Side-chain changes in a nanobody directed at a bacterial YdhG-like protein

A loop tryptophan is the most distinctive residue of the chosen site on a bacterial YdhG-like domain-containing protein, where it lies among tyrosines, methionines and polar loop residues. All structures and binding effects described here are computed predictions, not measurements.

Target sequence: MAKSTAETVEEYIQELPEFRRETIEKIRELILNNLPDGYEETMNWGMISYEIPLETYPDTYNNQPLNYLGLAAQKKHNALYLMSVYQDEELQDWLEEQFEEANKPMDMGRSCLRFQNINDLPLDAIATIIAKHTPEDFIAAYEETRK

Starting nanobody: QVQLQESGGGLVAAGGSLRLSCAASGNIDSINIMGWYRQAPGKERELVASITSNGITNYADSVKGRFTISRDNAKNTVYLAMASLKPEDTAVYYCAAGELDPIFNFVPKTEDFDYWGQGTQVTVSS

Co-folded model of the target and the binder:
Amino acid sequence: MAKSTAETVEEYIQELPEFRRETIEKIRELILNNLPDGYEETMNWGMISYEIPLETYPDTYNNQPLNYLGLAAQKKHNALYLMSVYQDEELQDWLEEQFEEANKPMDMGRSCLRFQNINDLPLDAIATIIAKHTPEDFIAAYEETRK
Amino acid sequence: QVQLQESGGGLVAAGGSLRLSCAASGNIDSINIMGWYRQAPGKERELVASITSNGITNYADSVKGRFTISRDNAKNTVYLAMASLKPEDTAVYYCAAGELDPIFNFVPKTEDFDYWGQGTQVTVSS
């Protein structure tokens, strides 16, 4: 459903309806302002993806770049994919508390945080998650799950 | 509300081949990974193979080169072609399905599968 054929992030954003574009651009800015050095922004999986390139870390079980974050405009919502939360129950619990403290309902599956507009998200908490793992930290966590 | 139905198990001589099928039905729109697990008596359930809706496969080392997982998206069915079977492949084989998004690079864990079949017995005689 949210699969785009765009080859650049700029193309992807230009494909969006004008109203969706503003929200996606604001979240992209939040990501870029907080993302640790060493991740690469690209189009993958039909969405904006923040990855460790295979040139840097090739030893993934599915031969795809290790994905840290994803950002997509989907049919009925926007989605922010937070891979660090997937493997960390304490971080997931913390994020739930941040939504509750901000009086905002949390709509999240396993790692896909769904939202309609910027005001649905506690942005300071999201920034904290974005900044949490350097590529080296994320690789270590990944390797621990492979044991 | 997803149902998984395995078929194709049975008794086979060592060196033989067998093909398992698992059909998914019900509320399957969000299912994007399916796989096969097996459990021998007295052992833990272990992943045999998995496949995502876009075709990314994963195999346990013990079956690489002998087993092939495939899927028919139109029928929501996965297959496990088992060749060069050994007595240690004897186990109950379970079909499993989950909602893990293909963007995840993490090797699927048992807890990533939300739905399970009843199992089908494979017995490999020496």

Numbering is sequential along each chain and follows no antibody scheme. Changes are always in the binder, where positions 56 and 58 belong to CDR2 and 100–114 to CDR3. Each variant derives from the working design, the best so far, which is replaced only when a variant outranks it.

The binder is first altered by Asn105Val/Asp112Ser. Asn105 hydrogen-bonds to target Asn62, Tyr142 and the backbone of Pro65 and Asn67, and touches Leu66; Asp112 hydrogen-bonds to target Tyr86 and forms a salt bridge with Arg110. The predicted grip is thereby loosened. No reliable pose emerges, perhaps because valine cannot form side-chain hydrogen bonds and serine lacks the charge.

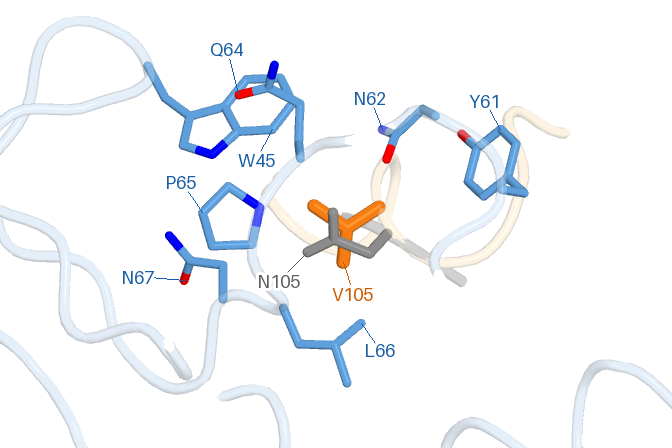
Asn105Val is shown near target Asn62, Pro65 and Asn67, with the old side chain gray, the new one orange and target residues blue. Throughout, dashed lines are the polar contacts of just the one model drawn; the description keeps to bonds found in a majority of the models.

Asn105Asp/Phe106Gly pairs a charge at 105 with removal of a ring that rests against target Gln87, Phe138, Tyr142 and Thr145. Modelling places it below the working design, with the binding mode unresolved. Aspartate cannot donate hydrogen bonds as the amide does, and glycine leaves the helical patch uncovered; either could be responsible.

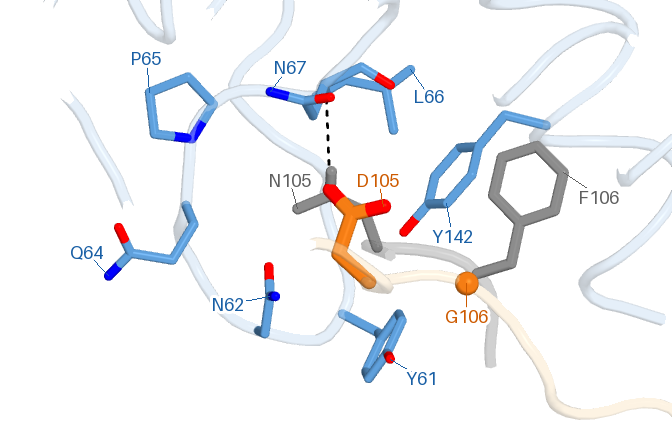
Asn105Asp/Phe106Gly is shown with target Asn62, Asn67 and Tyr142.

Leu100Pro/Asn105Leu replaces a leucine touching target Tyr86 and the hydrogen-bonding asparagine. Next to the working design, this variant is predicted to bind worse, and its placement is uncertain. Leucine approximates asparagine's shape without its polarity, while proline may distort CDR3.

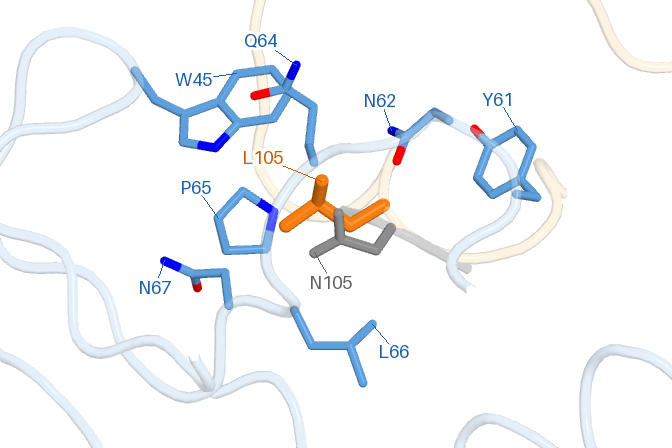
Asn105Leu is shown with target Asn62, Leu66 and Asn67.

In Ile103Leu/Asp112Ser, the isoleucine comes from a largely hydrophobic pocket formed by target Trp45, Met47, Asn67, Tyr81 and Met83, and the aspartate from its pairing with Tyr86 and Arg110. The computed affinity trails that of the working design. Without a dependable pose, altered pocket fit cannot be distinguished from loss of the salt bridge.

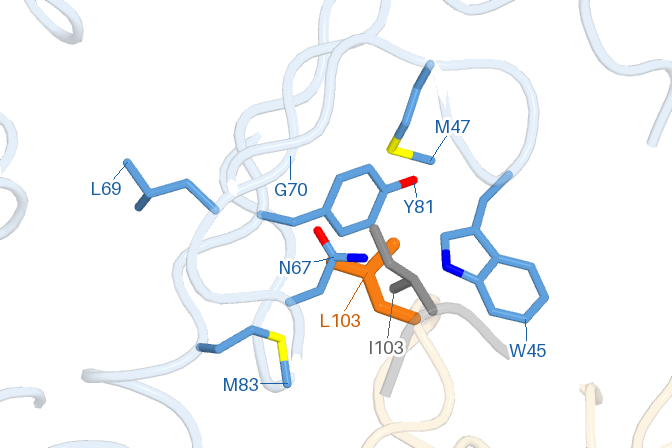
Ile103Leu is shown among target Trp45, Met47, Tyr81 and Met83.

Ile56Phe/Ile103Leu combines the same pocket change with enlargement of a residue touching target Trp45 and Asn62. Versus the working design, it is predicted to be about as good a binder. Phe56 meets target Asn62 and Asn63, and Leu103 keeps its predecessor's partners except Met83. Elsewhere, contacts with target Tyr61 are lost and hydrogen bonds to Arg110 and Ser111 gained. Leucine thus seems acceptable here, which casts suspicion on Asp112Ser in the preceding variant.

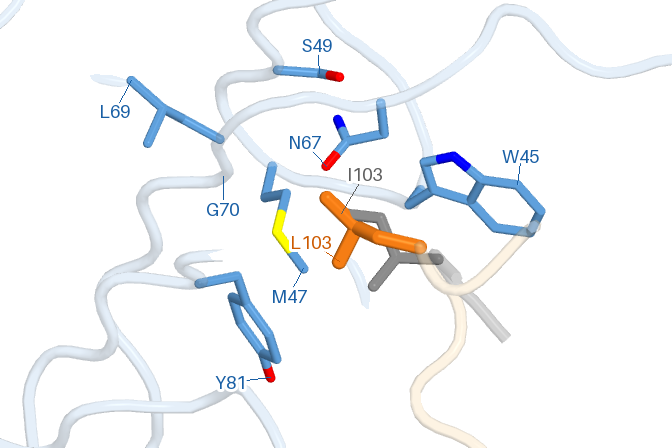
Ile103Leu is shown with target Trp45, Met47, Asn67 and Tyr81.

The binder is next altered by Asn105Glu/Phe106Leu, affecting the amide bonded to the target loop and the ring beside target Phe138 and Tyr142. Its modelled hold weakens, and no clear pose is found. Glutamate's length and charge may fit poorly against backbone carbonyls, although the leucine's contribution is not isolated.

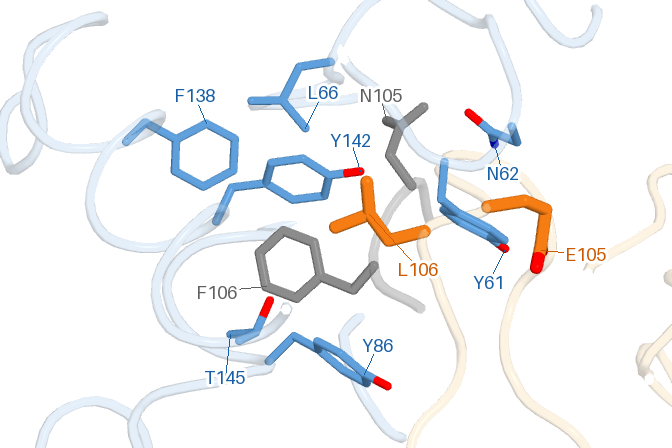
Asn105Glu/Phe106Leu is laid onto the earlier design's pose, near target Asn62, Phe138 and Tyr142.

Asn105Tyr/Phe106His enlarges the loop-binding residue and puts a polar ring in place of the one against the target's helices. The prediction ranks it below the working design and leaves its docking unsettled. Tyrosine may be too bulky to reach the backbone as asparagine does.

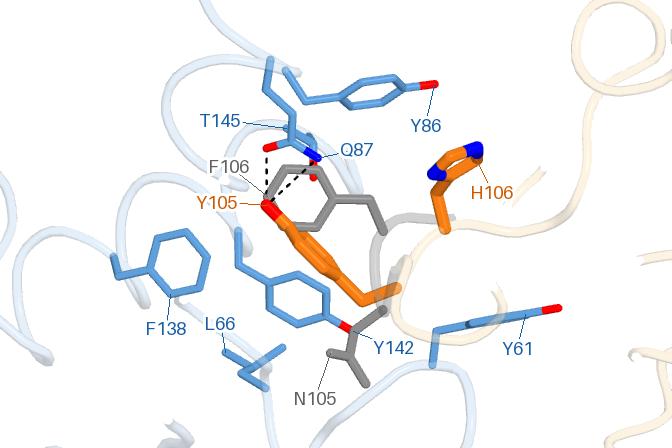
Asn105Tyr/Phe106His is shown with target Tyr61, Leu66, Phe138 and Tyr142.

Asn105Tyr/Phe106Met replaces the same two residues, now with a flexible, nonpolar side chain at 106. Beside the working design, it is expected to bind less well, again without a trustworthy pose. Restoring hydrophobicity at 106 brings no rescue, consistent with tyrosine being the shared difficulty.

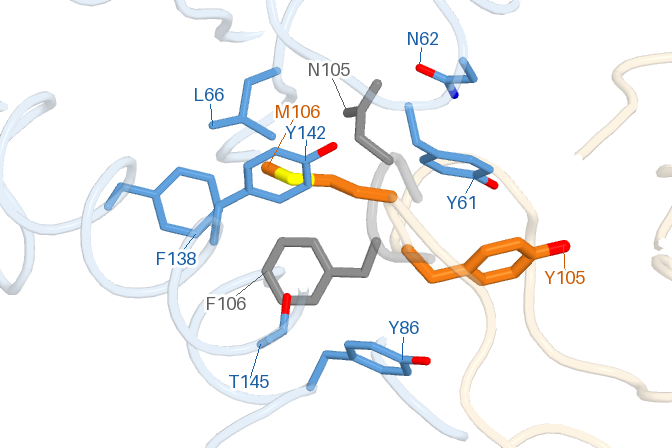
Asn105Tyr/Phe106Met is laid onto the earlier design's pose, near target Asn62, Leu66 and Phe138.

Phe104Leu/Asp114Ile changes a ring lying against target Met83, Tyr86 and Ser111, and a second aspartate paired with target Arg110. The predicted affinity roughly equals that of the working design. Leu104 keeps the same neighbors, while Ile114 only grazes the arginine. Neither this ring nor this salt bridge appears essential in the present pose.

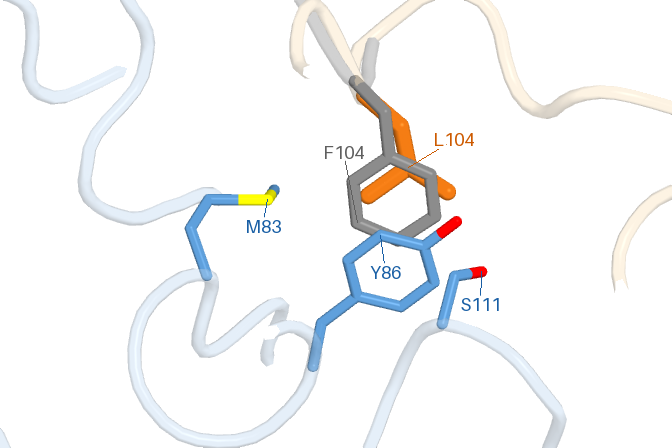
Phe104Leu is shown against target Met83, Tyr86 and Ser111.

Asn105Thr/Lys109Arg changes the loop-binding asparagine and a lysine that brushes target Gln87. The models suggest a binder about as good as the working design. Thr105 retains contact with target Leu66 and a hydrogen bond to the Asn67 backbone, while Arg109 stays peripheral. A small hydrogen-bond donor may suffice at 105, a description that fits none of the earlier replacements.

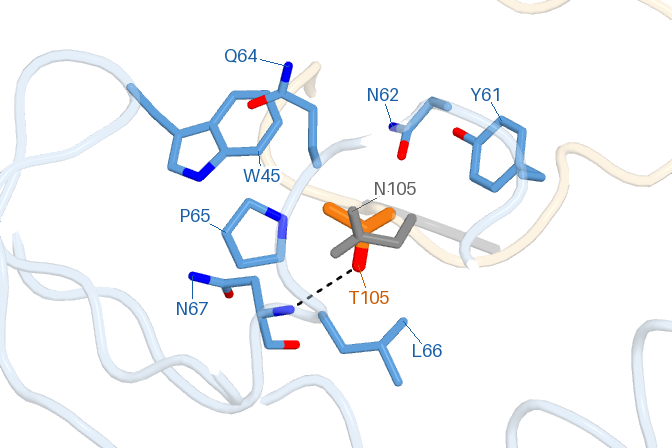
Asn105Thr is shown with target Asn62, Leu66 and Asn67.

Leu100Phe/Phe104Trp enlarges two residues that both touch target Tyr86. The computed grip stays about as it was. Phe100 makes only glancing contacts, Trp104 keeps target Met83 and Ser111 but loses Tyr86, and binder Pro108 leaves target Tyr61. The extra bulk apparently finds no additional surface to cover.

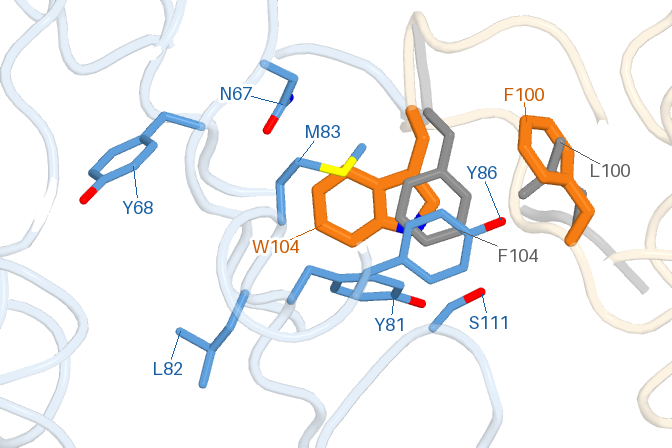
Phe104Trp and Leu100Phe are shown with target Met83, Tyr86 and Ser111.

Leu100Phe/Phe106Gly again replaces the leucine beside target Tyr86, while deleting the ring against Phe138 and Tyr142. Modelling puts it beneath the working design and yields no secure placement. Because Phe100 was just tolerated, glycine is the likelier cause, through lost packing or added loop flexibility.

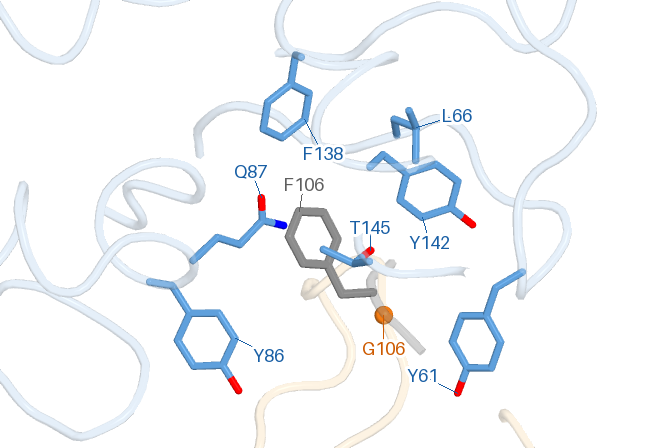
Phe106Gly is shown beside target Gln87, Phe138, Tyr142 and Thr145.

Phe104His/Val107Asp introduces polarity at the ring beside target Met83 and at a valine touching target Tyr61. It is predicted to bind about as well as the working design. The pose shifts: His104 hydrogen-bonds to Tyr61, and Asp107 stays against it. New hydrogen bonds from binder Asp101 to target Ser111 may offset contacts lost at Trp45, Asn62 and Pro65.

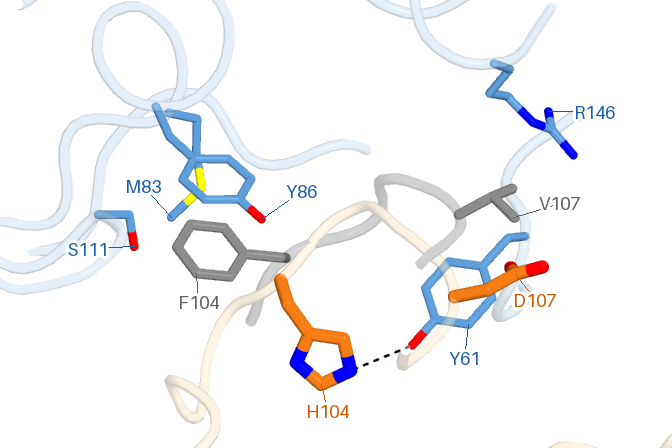
Phe104His/Val107Asp is shown with target Tyr61, Met83 and Tyr86.

Asn58Pro/Ile103Ala changes an asparagine touching target Tyr61 and truncates the pocket-filling isoleucine. The computed affinity exceeds that of the working design, and both changes are carried forward. In a shifted pose, Pro58 has no persistent partner and the Ala103 backbone hydrogen-bonds to target Tyr61 and Asn62. Binder Phe104 leaves target Tyr86 and Ser111 and takes over the pocket of Trp45, Met47, Asn67, Tyr81 and Met83. Truncation may have admitted a better-fitting aromatic ring, although the proline's role cannot be separated.

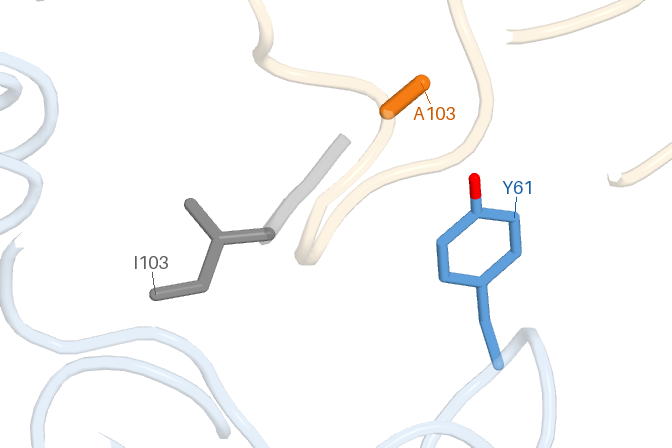
Ile103Ala is shown near target Tyr61, with the old binder laid onto the new pose.

Ala103Ile/Phe104Leu enlarges the backbone-bonded alanine and shrinks the pocket's new occupant. Versus the updated working design, it is predicted to be the weaker binder, with no well-defined pose. Leu104 was tolerated when that position lay outside the pocket, but may now fill it inadequately; the isoleucine could also contribute.

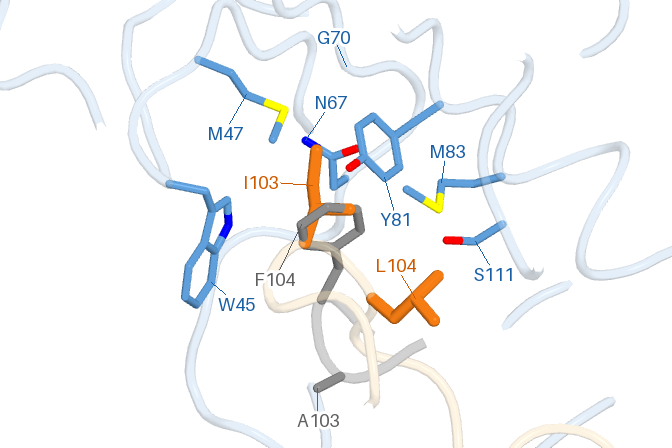
Phe104Leu and Ala103Ile are shown with target Trp45, Met47, Tyr81 and Met83.

The binder is then altered by Ile56Leu/Pro102Trp. Ile56 currently touches target Trp45 and Gln64, and Pro102 touches target Tyr86. The predicted grip tightens, and this variant becomes the working design. Leu56 keeps Trp45, while Trp102 spreads across target Lys3, Trp45, Met47 and Tyr81 and hydrogen-bonds through its backbone to Ser111. The broad indole plausibly extends the hydrophobic interface, though neither change is tested alone. Binder Lys109 gains contact with target Tyr86, and Asp112 loses its salt bridge.

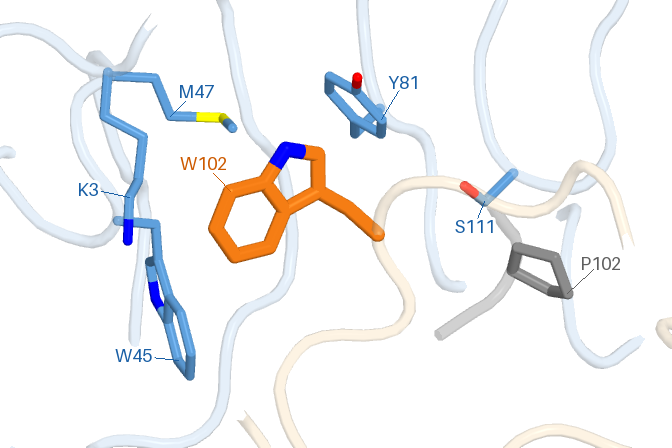
Pro102Trp is shown with target Lys3, Trp45, Met47, Tyr81 and Ser111, the old binder being laid onto the new pose.

Ala103Ile/Phe106Leu changes an alanine that now only skims target Met83 and Tyr86, and a ring touching those two plus Gln87, Phe138, Tyr142 and Thr145. Modelling places it far above the working design, and both changes are kept. Ile103 rests against target Tyr86. Leu106 gives up Tyr142 and Thr145, keeps the other partners and hydrogen-bonds through its backbone to target Tyr61. Binder Asp61 gains a backbone hydrogen bond with target Arg146, although binder Lys64 brings a like charge nearby.

Moving bulk from 106 to 103 may seat the loop better, but the gain belongs to the pair. Each change appeared earlier in a variant predicted to be weaker, which points toward their partners there, Phe104Leu and Asn105Glu, though the surrounding sequence also differs.

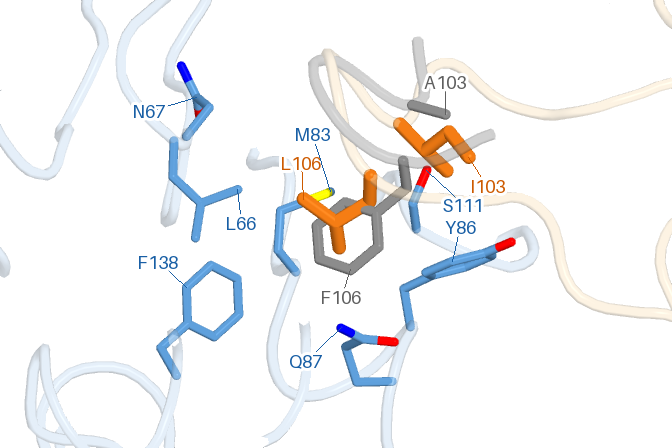
Phe106Leu and Ala103Ile are shown with target Met83, Tyr86, Gln87 and Phe138.

Pro58Asn/Ile103Val replaces a proline now touching target Tyr61 and shortens the isoleucine against target Tyr86. Next to the working design, this variant is predicted to bind far worse, and no credible pose remains. Lost CDR2 rigidity or reduced packing might contribute, but the contacts do not explain so large a drop.

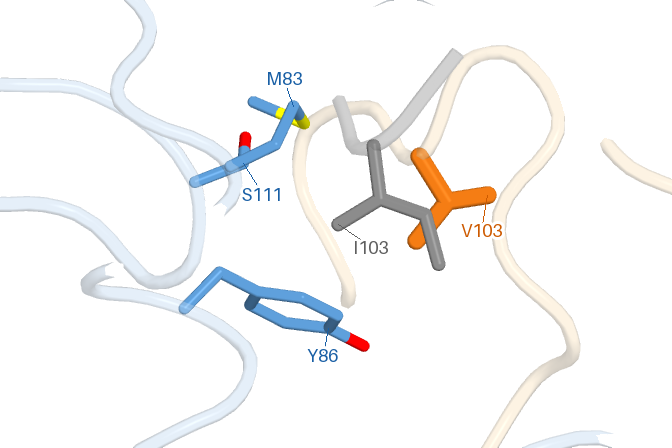
Ile103Val is shown with target Met83, Tyr86 and Ser111.

The best design overall carries Ile56Leu/Asn58Pro/Pro102Trp/Phe106Leu, with isoleucine restored at 103 in a different environment. It is predicted to bind far better than the start, through a confidently modelled interface that includes the Asp112 salt bridge once more.

Final nanobody: QVQLQESGGGLVAAGGSLRLSCAASGNIDSINIMGWYRQAPGKERELVASITSNGLTPYADSVKGRFTISRDNAKNTVYLAMASLKPEDTAVYYCAAGELDWIFNLVPKTEDFDYWGQGTQVTVSS

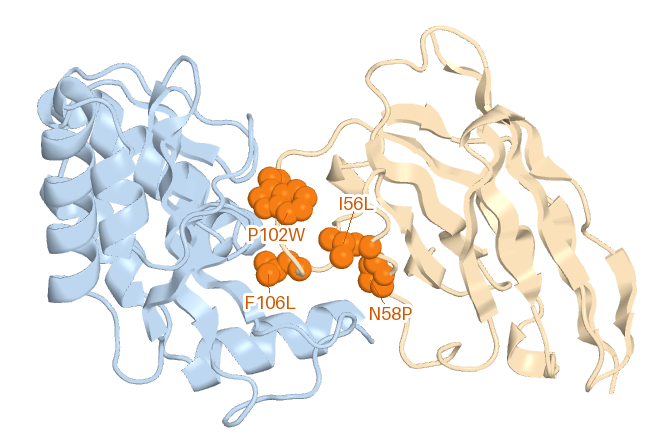
The whole final complex is shown with the target pale blue, the binder pale orange and side chains differing from the start as orange spheres.

The predictions favor a hydrophobic CDR3 core flanked by polar anchors. Binder Phe104 fills the target pocket of Trp45, Met47, Asn67, Tyr81 and Met83, with a large aromatic, Trp102, alongside. Medium aliphatic side chains suit 103, against target Tyr86, and 106, against Met83, Tyr86, Gln87 and Phe138. Position 105 favors a small, neutral hydrogen-bond donor, with asparagine engaging target Asn62 and the backbone of Gln64, Pro65 and Asn67. Binder Asp112 supplies an acidic partner for target Tyr86 and Arg110, while Leu56 and Pro58 give nonpolar cover to target Tyr61, the leucine also reaching Trp45.

The predictions disfavor acidic, bulky or purely hydrophobic residues at 105, glycine at 106, serine at 112, shrinking Phe104 once it occupies the pocket, and giving up Pro58 and Ile103 together. All these preferences are inferred from paired changes, and they may depend on the pose the loop adopts.